Edits to a minibinder against a bacterial GDSL family lipase

Target, a bacterial GDSL family lipase: MPEDAQSLALIGGQVSIEGAVSIEATADGVHPWRLPVAERELFEPSVVNKASMPAGVRLTFVSDTSSVTLQIVNSGVEPDPPWIFDLLVDGELHQRVAPPADVDRIDFTDLAPGEHRLELYLPSQYAPVVVRALLIDAGATVQGWQDERRRIVFYGSSITHCRHAAGPSETWPALVARQFDLHLTSLGYGGDCHMDPMVGRMIRDLPADFIGLKIGINMMGALSASDRSFRALAIGLIRTIRDGHPDTPLAVVSPICHPPNETTENAAGMTLEKMRQRLAEACDVLHAYGDNNLHYVDGLSVMGTDDVGLYVDGIHPSAEGYRFLAKGWAREVAPKLGLS

Starting design, a 93-residue minibinder: MDLIEKIKSLSKLDDFDELYEKLKEIKDELEKDPDIEVILNKADTYINDYPVEAIMFLIKYKKEGKNRLHWFHKIKYEDDPIEFYDVEFEKKK

Co-folded model of the target and the binder:
């Protein structure tokens, strides 16, 4: 940053922190959360851990600055893959920065002249991000960006959290949200998507014009439900959400392909094939009770057996895999929600 | 058949770089047949929030007019591959 940089207020000023559910002000800076942090003890501790990571969270404002500096609290941990920050200018990726582990500032430079809408995406995962300061050119203007786009809320597993995306603005939820000109809230909780009742209550209370659920795979691995209970949990989750979103277009996407778990029962007697069947049944029953804006989508239509070569480790998509998933979601899910 | 036994024997290697290179030799030999595609990746996966190295090795081929896939997935520090599968699939258009 130039020596005469100005520091922007992170709370109560022109900068908005979008995609967070709540903001925690600390002595060291601002910590965006993907749950209501004042009620964090009501959530499973592992969910709290994943919600502390700012997937889909971005700092937004309008400015004619030529440079932006983000200062953060250094975690002392070298992430692998490294933390990546994306700066978007007028909706297009301007610069992607992967700082060294011991660096506590991230610089974005060479912004074109004139006023632009700026979105600075924080790293999706590994650890919480505490923002100390946001700096721009001393003489630059700053205005708040009033984001009036329709809102989408996604809930899902590590495959929604998107560890291997090319950057935080290229997770499949972020790609989908930009494709359809939507405001994103991404509730991907790596390893921790189990249809928790408190997550259902949170989604019930969040503003949303569209809701996308992609559920099952974490419950397969964690033995969170047998075939006896899985459908009941899905119905309960959806009905809880409906208490705050009675008519909101809502998609339930079953797991994408994972060959080891498709037909081989886990210790709870569950398979991915059964989970898909139970989610479809849940949606059919709720539709019969009048829920005409609830839509089931088979996850195999999004990423099926032919697509498993797009995984990096046998279960998680690569960066190319997440772009492929976003295209599949846009093809198979978006039309059912009225997004085309 | 001898291929599956060879892969199982190789999967006992603790050195994942060596395992990857030996699997790459198998990939290169198999792909001399234009009807065979092999996908080989090494990356971290997460088990209960802990990163563990994993290798994915997929053989896509045709048998009796049908598309088939052999699937192999090895997680570091496990003695045997987690799974081998021979599944039928349909290619997307």
């Amino acid at each position: 940053m130039p020596e005469d940089a100005q520091s922007l207020a992170l709370i109560g000023g022109q900068v908005s922190i979008e995609g967070a559910v709540s903001i925690e002000a600390t002595a060291d800076g601002v910590h965006p959360w993907r749950l209501p942090v004042a009620e964090r003890e009501l959530f499973e501790p592992s969910v709290v851990n994943k919600a502390s990571m700012p997937a889909g969270v971005r700092l937004t404002f309008v400015s004619d600055t030529s440079s932006v500096t983000l200062q953060i609290v250094n975690s002392g941990v070298e992430p692998d893959p490294p933390w990546i920050f994306d700066l978007l200018v007028d909706g297009e990726l301007h610069q992607r920065v992967a700082p060294p582990a011991d660096v506590d500032r991230i610089d974005f430079t060479d912004l074109a002249p004139g006023e632009h809408r700026l979105e600075l995406y924080l790293p999706s995962q590994y650890a919480p991000v505490v923002v100390r300061a946001l700096l721009i050119d001393a003489g630059a203007t700053v205005q708040g960006w009033q984001d009036e786009r329709r809102r989408i809320v996604f809930y899902g597993s590590s495959i929604t959290h998107c560890r291997h995306a090319a950057g935080p603005s290229e997770t499949w939820p972020a790609l989908v949200a930009r494709q359809f000109d939507l405001h994103l809230t991404s509730l991907g909780y790596g390893g921790d998507c189990h249809m928790d009742p408190m997550v259902g209550r949170m989604i019930r209370d969040l503003p949303a014009d569209f809701i996308g659920l992609k559920i099952g795979i974490n419950m397969m691995g964690a033995l969170s439900a047998s075939d006896r209970s899985f459908r009941a949990l899905a119905i309960g989750l959806i009905r809880t959400i409906r208490d705050g979103h009675p008519d909101t277009p809502l998609a339930v996407v079953s797991p994408i392909c994972h060959p080891p778990n498709e037909t081989t029962e886990n210790a709870a007697g569950m398979t991915l094939e059964k989970m898909r069947q139970r989610l479809a049944e849940a949606c059919d029953v709720l539709h019969a009770y009048g829920d005409n804006n609830l839509h089931y989508v088979d996850g195999l239509s999004v990423m099926g057996t032919d697509d498993v070569g797009l995984y990096v480790d046998g279960i998680h998509p690569s960066a190319e895999g997440y772009r492929f998933l976003a295209k599949g979601w846009a093809r198979e899910v978006a039309p059912k929600l009225g997004l085309s | 058949m001898d291929l599956i036994e060879k892969i199982k024997s190789l999967s006992k290697l603790d050195d994942f770089d060596e395992l990857y290179e030996k699997l790459k030799e198998i990939k290169d030999e198999l792909e001399k047949d234009p009807d065979i595609e092999v996908i080989l990746n090494k990356a971290d996966t997460y088990i209960n929030d802990y990163p563990v190295e994993a290798i994915m090795f997929l053989i896509k081929y045709k048998k009796e007019g049908k598309n088939r896939l052999h699937w192999f997935h090895k997680i570091k520090y496990e003695d045997d591959p987690i799974e081998f599968y021979d599944v039928e699939f349909e290619k997307k258009k």

The site centred on a target loop running from Tyr311 to His316, with the helical residues Thr305, Asp306, Val308 and Gly309 just before it. The target's Pro259, Pro260 and Gly221 lay nearby, as did its charged Lys50, Asp80, Arg163 and Asp192. The binder faced this surface with four strands and their adjoining loops. All structures and outcomes here were predicted by a structural model, and although plausible, none was verified by experiment.

Round 1. Asp49→Asn made a poorer predicted binder than the starting design and was dropped. Asp49, in a binder loop, had formed a salt bridge with target Lys50, and the variant could not be placed reliably on the target. Asparagine is about the same size but neutral, so the missing charge was the likely cause.

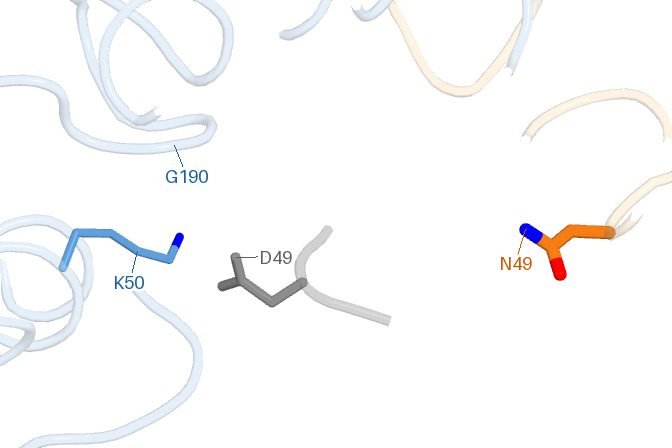
Asp49→Asn overlaid on the earlier pose near target Lys50 and Gly190, with the old side chain gray, the new one orange and target residues blue. Throughout, dashed lines are the polar contacts of just the one model drawn; some don't hold up in repeat predictions, and the text doesn't count them.

Round 2. Phe89→Tyr gave a predicted gain and became the working design. On the binder's fourth strand, either ring lay against target Thr305 and Asp306, while binder Leu69 picked up a contact with target Val308. A hydroxyl may suit this polar patch better than a bare ring, although no new hydrogen bond appeared.

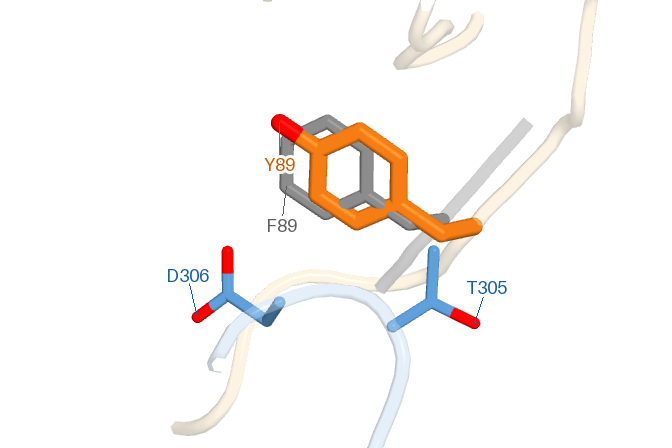
Phe89→Tyr beside target Thr305 and Asp306.

Round 3. With Trp71→Leu, predicted binding was far weaker, and tryptophan stayed. From the third strand, its indole had covered target Pro259, Pro260 and Gly314; with leucine, no dependable pose emerged. Prolines and glycine offer good surfaces for a broad, flat ring, and at this stage the design apparently relied on that coverage.

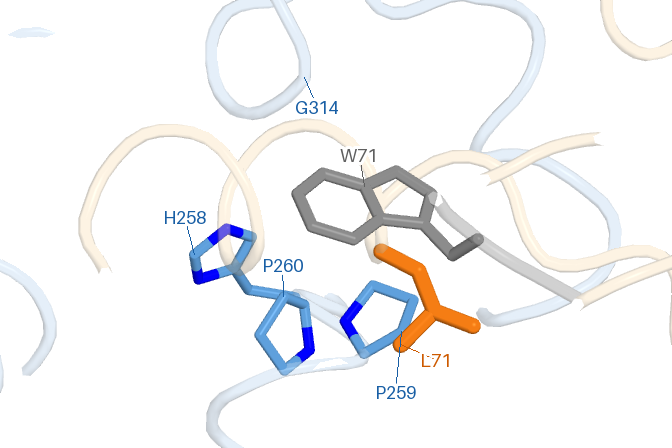
Trp71→Leu overlaid on the earlier pose near target His258, Pro259, Pro260 and Gly314.

Round 4. Tyr85→Pro brought a large predicted loss and was discarded. Tyr85, on the fourth strand, had rested on target Pro259 and Pro260 and hydrogen-bonded to the backbone of the latter. The variant's position on the target was uncertain. Proline removes the aromatic ring and also lacks the backbone NH used in strand pairing, so either lost contacts or a distorted sheet could have been responsible.

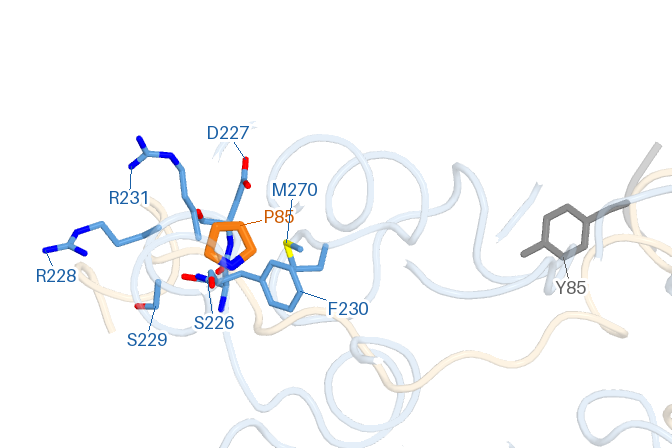
Tyr85→Pro overlaid on the earlier pose, with target Ser226 to Arg231 and Met270.

Round 5. Asn67→Met made a far better predicted binder and was carried forward. Asn67, on the third strand, had made no consistent target contact, and methionine only grazed target Thr305 and Asp306, but the binder shifted its pose. Binder Thr45 gained a hydrogen bond to target His316, and binder Asn48 settled against target Gly221. In exchange, binder Lys60 lost its salt bridge and hydrogen bond to target Asp306, binder Leu69 left target Val308, and binder Asp49 approached the like-charged target Asp192. The benefit probably came from this reseating more than from methionine's own contacts.

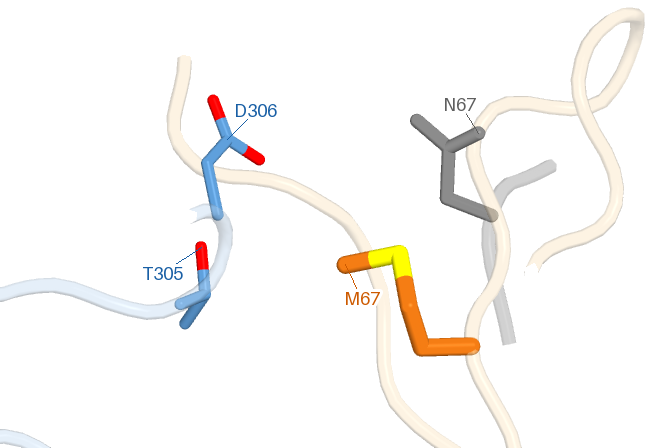
Asn67→Met near target Thr305 and Asp306, with the old binder overlaid on the new pose.

Round 6. Predicted affinity was much lower with Asp44→Asn, which was not kept. Asp44, on the first strand, had sat near the like-charged target Asp80 and hydrogen-bonded through its own backbone to target Arg163. Asparagine should have eased the repulsion and could in principle have kept that bond, yet the model found no convincing pose. The contacts did not explain the result.

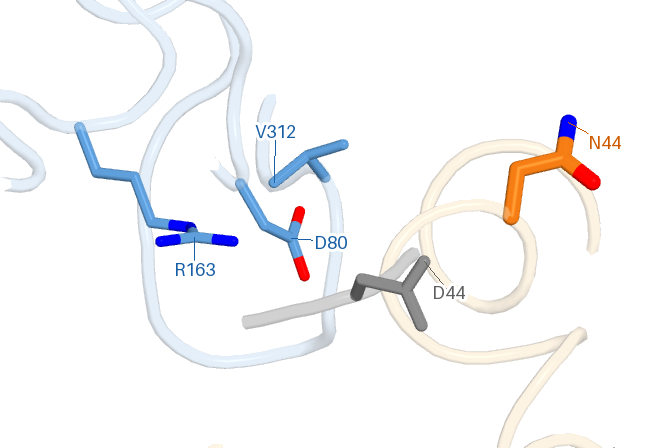
Asp44→Asn overlaid on the earlier pose near target Asp80, Arg163 and Val312.

Round 7. Lys42→Met led to far weaker predicted binding, so lysine remained. This first-strand residue had only brushed target Val312, but without it the binder had no well-defined placement. So small a contact could hardly account for the loss; the lysine may have mattered to the binder's own fold or charge balance.

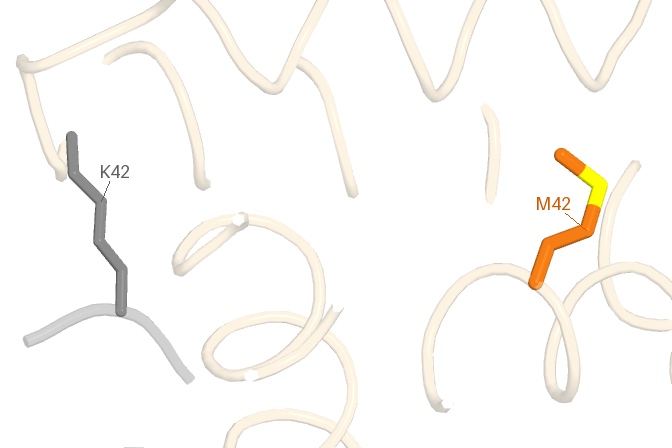
Lys42→Met overlaid on the earlier pose, with no target residue close enough to be drawn.

Round 8. Asp49→Glu lowered predicted affinity and was set aside. The longer side chain lost the salt bridge to target Lys50 while staying near the negative target Asp192, and a new contact between binder Asn41 and target Val312 did not compensate. Together with round 1, this suggested that the loop position needed both the charge and the short reach of aspartate.

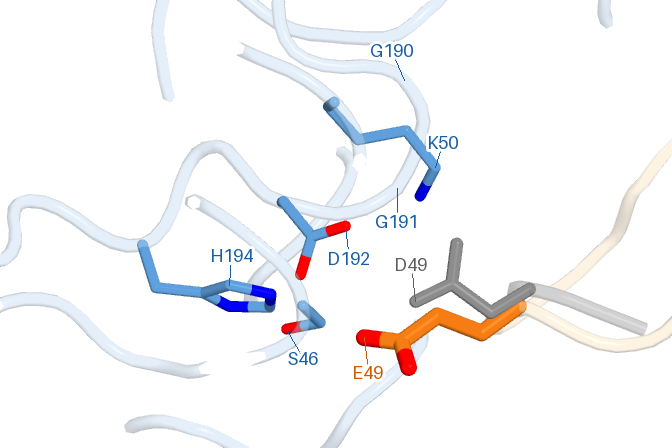
Asp49→Glu among target Ser46, Lys50, Asp192 and His194.

Round 9. Ala43→Lys was a predicted loss, leaving the working design unchanged. Alanine, on the first strand, had touched target Val312, whereas lysine also reached target His164 and Asp313. It formed no salt bridge, however, so the added contact may have come at the price of crowding and a partly buried charge.

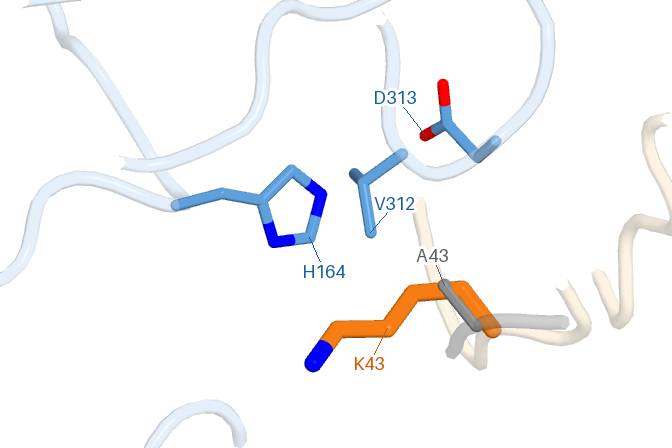
Ala43→Lys beside target His164, Val312 and Asp313.

Round 10. Trp71→Leu, now on the design carrying Tyr89 and Met67, left predicted binding about the same and was not adopted. Tryptophan had contacted target His258, Pro260, Gly314 and Ile315 and hydrogen-bonded to the backbone of target Asp313; leucine kept only the Gly314 contact. Binder His73 took over the backbone bond, binder Lys91 formed a salt bridge with target Asp306, and binder Asp44 was no longer close to target Asp80. These changes may have offset the smaller side chain, along with the loss of the contacts from binder Thr45 to target His316 and from binder Leu69 to target Pro260. Compared with round 3, the cost of the same edit evidently depended on the surrounding design.

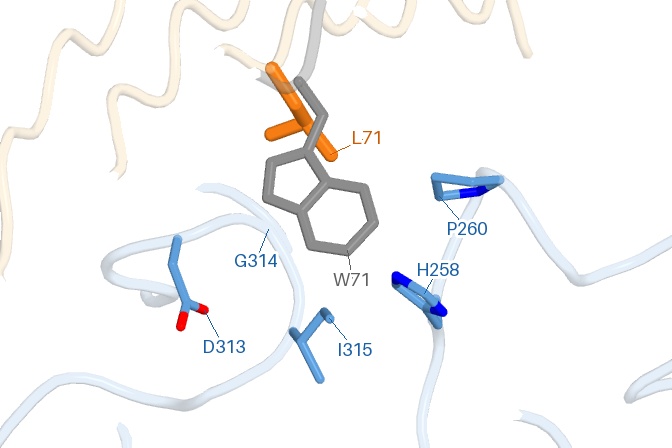
Trp71→Leu near target His258, Pro260, Asp313, Gly314 and Ile315.

Round 11. Met56→Ala/Leu58→Ile produced a much poorer predicted binder, and neither edit was kept. Both positions lay on the second strand. Met56 had spanned target Tyr311, Asp313 and Gly314, of which alanine barely reached the last, while isoleucine retained leucine's contact with target Val308. Binder Trp71 and Lys92 lost hydrogen bonds to target Asp313 and Thr305, respectively, and binder Val87 left target Pro259. A cavity at 56 was plausible, but so was a poor fit of the beta-branched isoleucine, and the paired edits could not be judged separately.

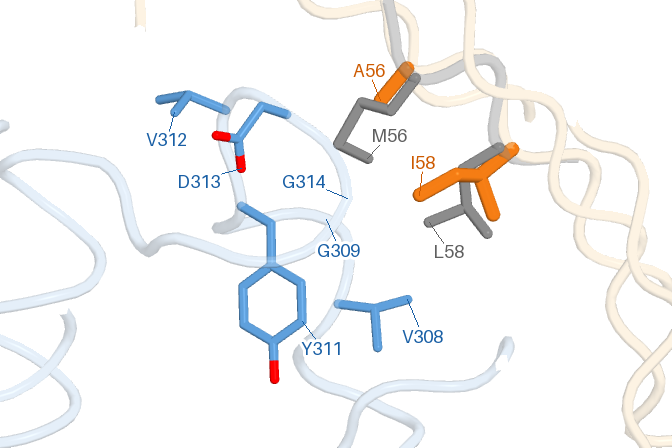
Met56→Ala/Leu58→Ile against target Val308, Gly309 and Tyr311 to Gly314.

Round 12. Asn48→Glu made no appreciable difference to predicted affinity, and asparagine was retained. Both side chains lay against target Gly221 from a binder loop, and the only other change was that binder Asp44 moved out of range of target Asp80. The added charge found no partner, consistent with a position that tolerated either polar residue.

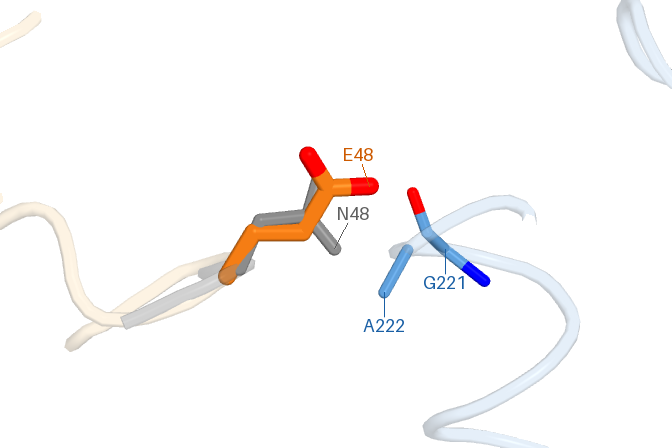
Asn48→Glu beside target Gly221 and Ala222.

Round 13. Predicted binding fell sharply with Leu58→Met, and the edit was rejected. Methionine still met target Val308, and binder Asn41 gained a contact with target Val312, so the contacts offered no clear reason. Leucine's particular shape may have mattered, which would also mean that round 11 could not be blamed on Met56→Ala alone.

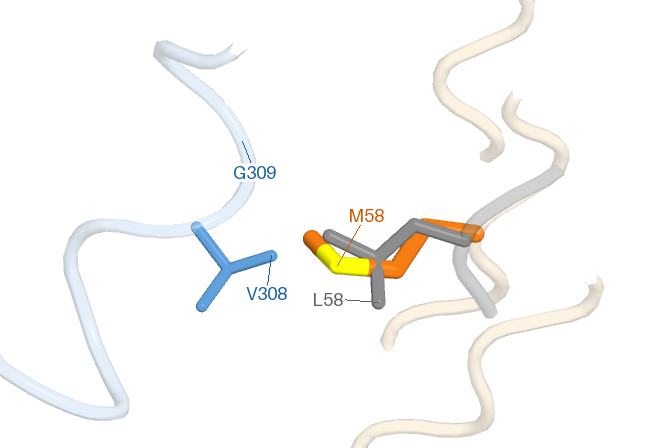
Leu58→Met beside target Val308 and Gly309.

Round 14. Tyr46→Glu/Leu69→Phe gave stronger predicted binding, and both edits entered the working design. On the first strand, glutamate traded tyrosine's packing against target Arg163 for a salt bridge with target Lys50. On the third, phenylalanine kept leucine's contacts with target Pro259 and Pro260 and extended to target Val308 and Gly314. Binder Asn41 also gained contact with target Val312, and binder Asn48 hydrogen-bonded to the backbone of target Gly221. Charge pairing and fuller hydrophobic coverage both made chemical sense, but neither edit was tested alone.

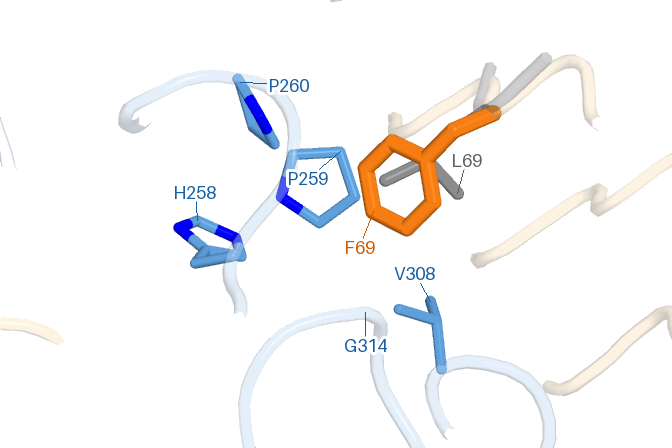
Leu69→Phe among target His258, Pro259, Pro260, Val308 and Gly314.

The best design overall carried Tyr46→Glu/Asn67→Met/Leu69→Phe/Phe89→Tyr. It was a far better predicted binder than the start, with a confidently modelled interface.

Final design: MDLIEKIKSLSKLDDFDELYEKLKEIKDELEKDPDIEVILNKADTEINDYPVEAIMFLIKYKKEGKMRFHWFHKIKYEDDPIEFYDVEYEKKK

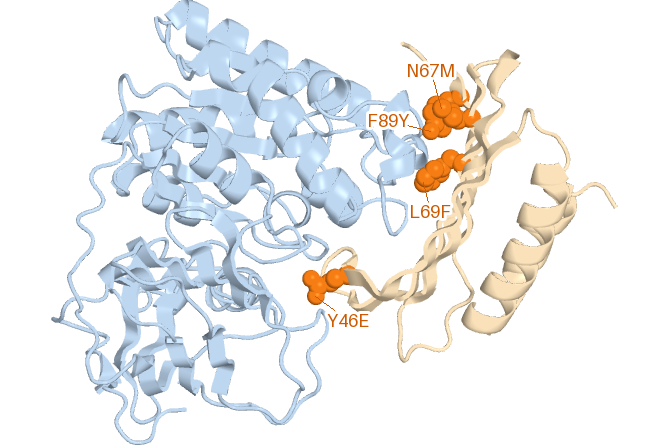
The whole final complex, with the target pale blue, the binder pale orange and side chains that differ from the start as orange spheres.

For this target, the predictions favored hydrophobic and aromatic coverage of its Pro259, Pro260, Val308 and Gly314. The binder supplied this with Met56, Leu58, Phe69, Trp71 and Tyr85, although Trp71 became replaceable in a later design. Binder Tyr89 and Met67 were preferred near target Thr305, the methionine apparently through its effect on the pose. On the polar side, the predictions favored a short acid at binder position 49 facing target Lys50, joined by Glu46 in the final design. Binder Thr45 hydrogen-bonded to target His164, Asp313 and His316, and the small binder Ala43 suited target Val312, while position 48 accepted asparagine or glutamate.

The predictions argued against neutralizing or lengthening binder Asp49, placing lysine at 43 or proline at 85, and swapping Leu58 for methionine or changing it together with Met56. They also favored leaving binder Lys42 and Asp44 alone, even though the first hardly touched the target and the second sat beside a like charge.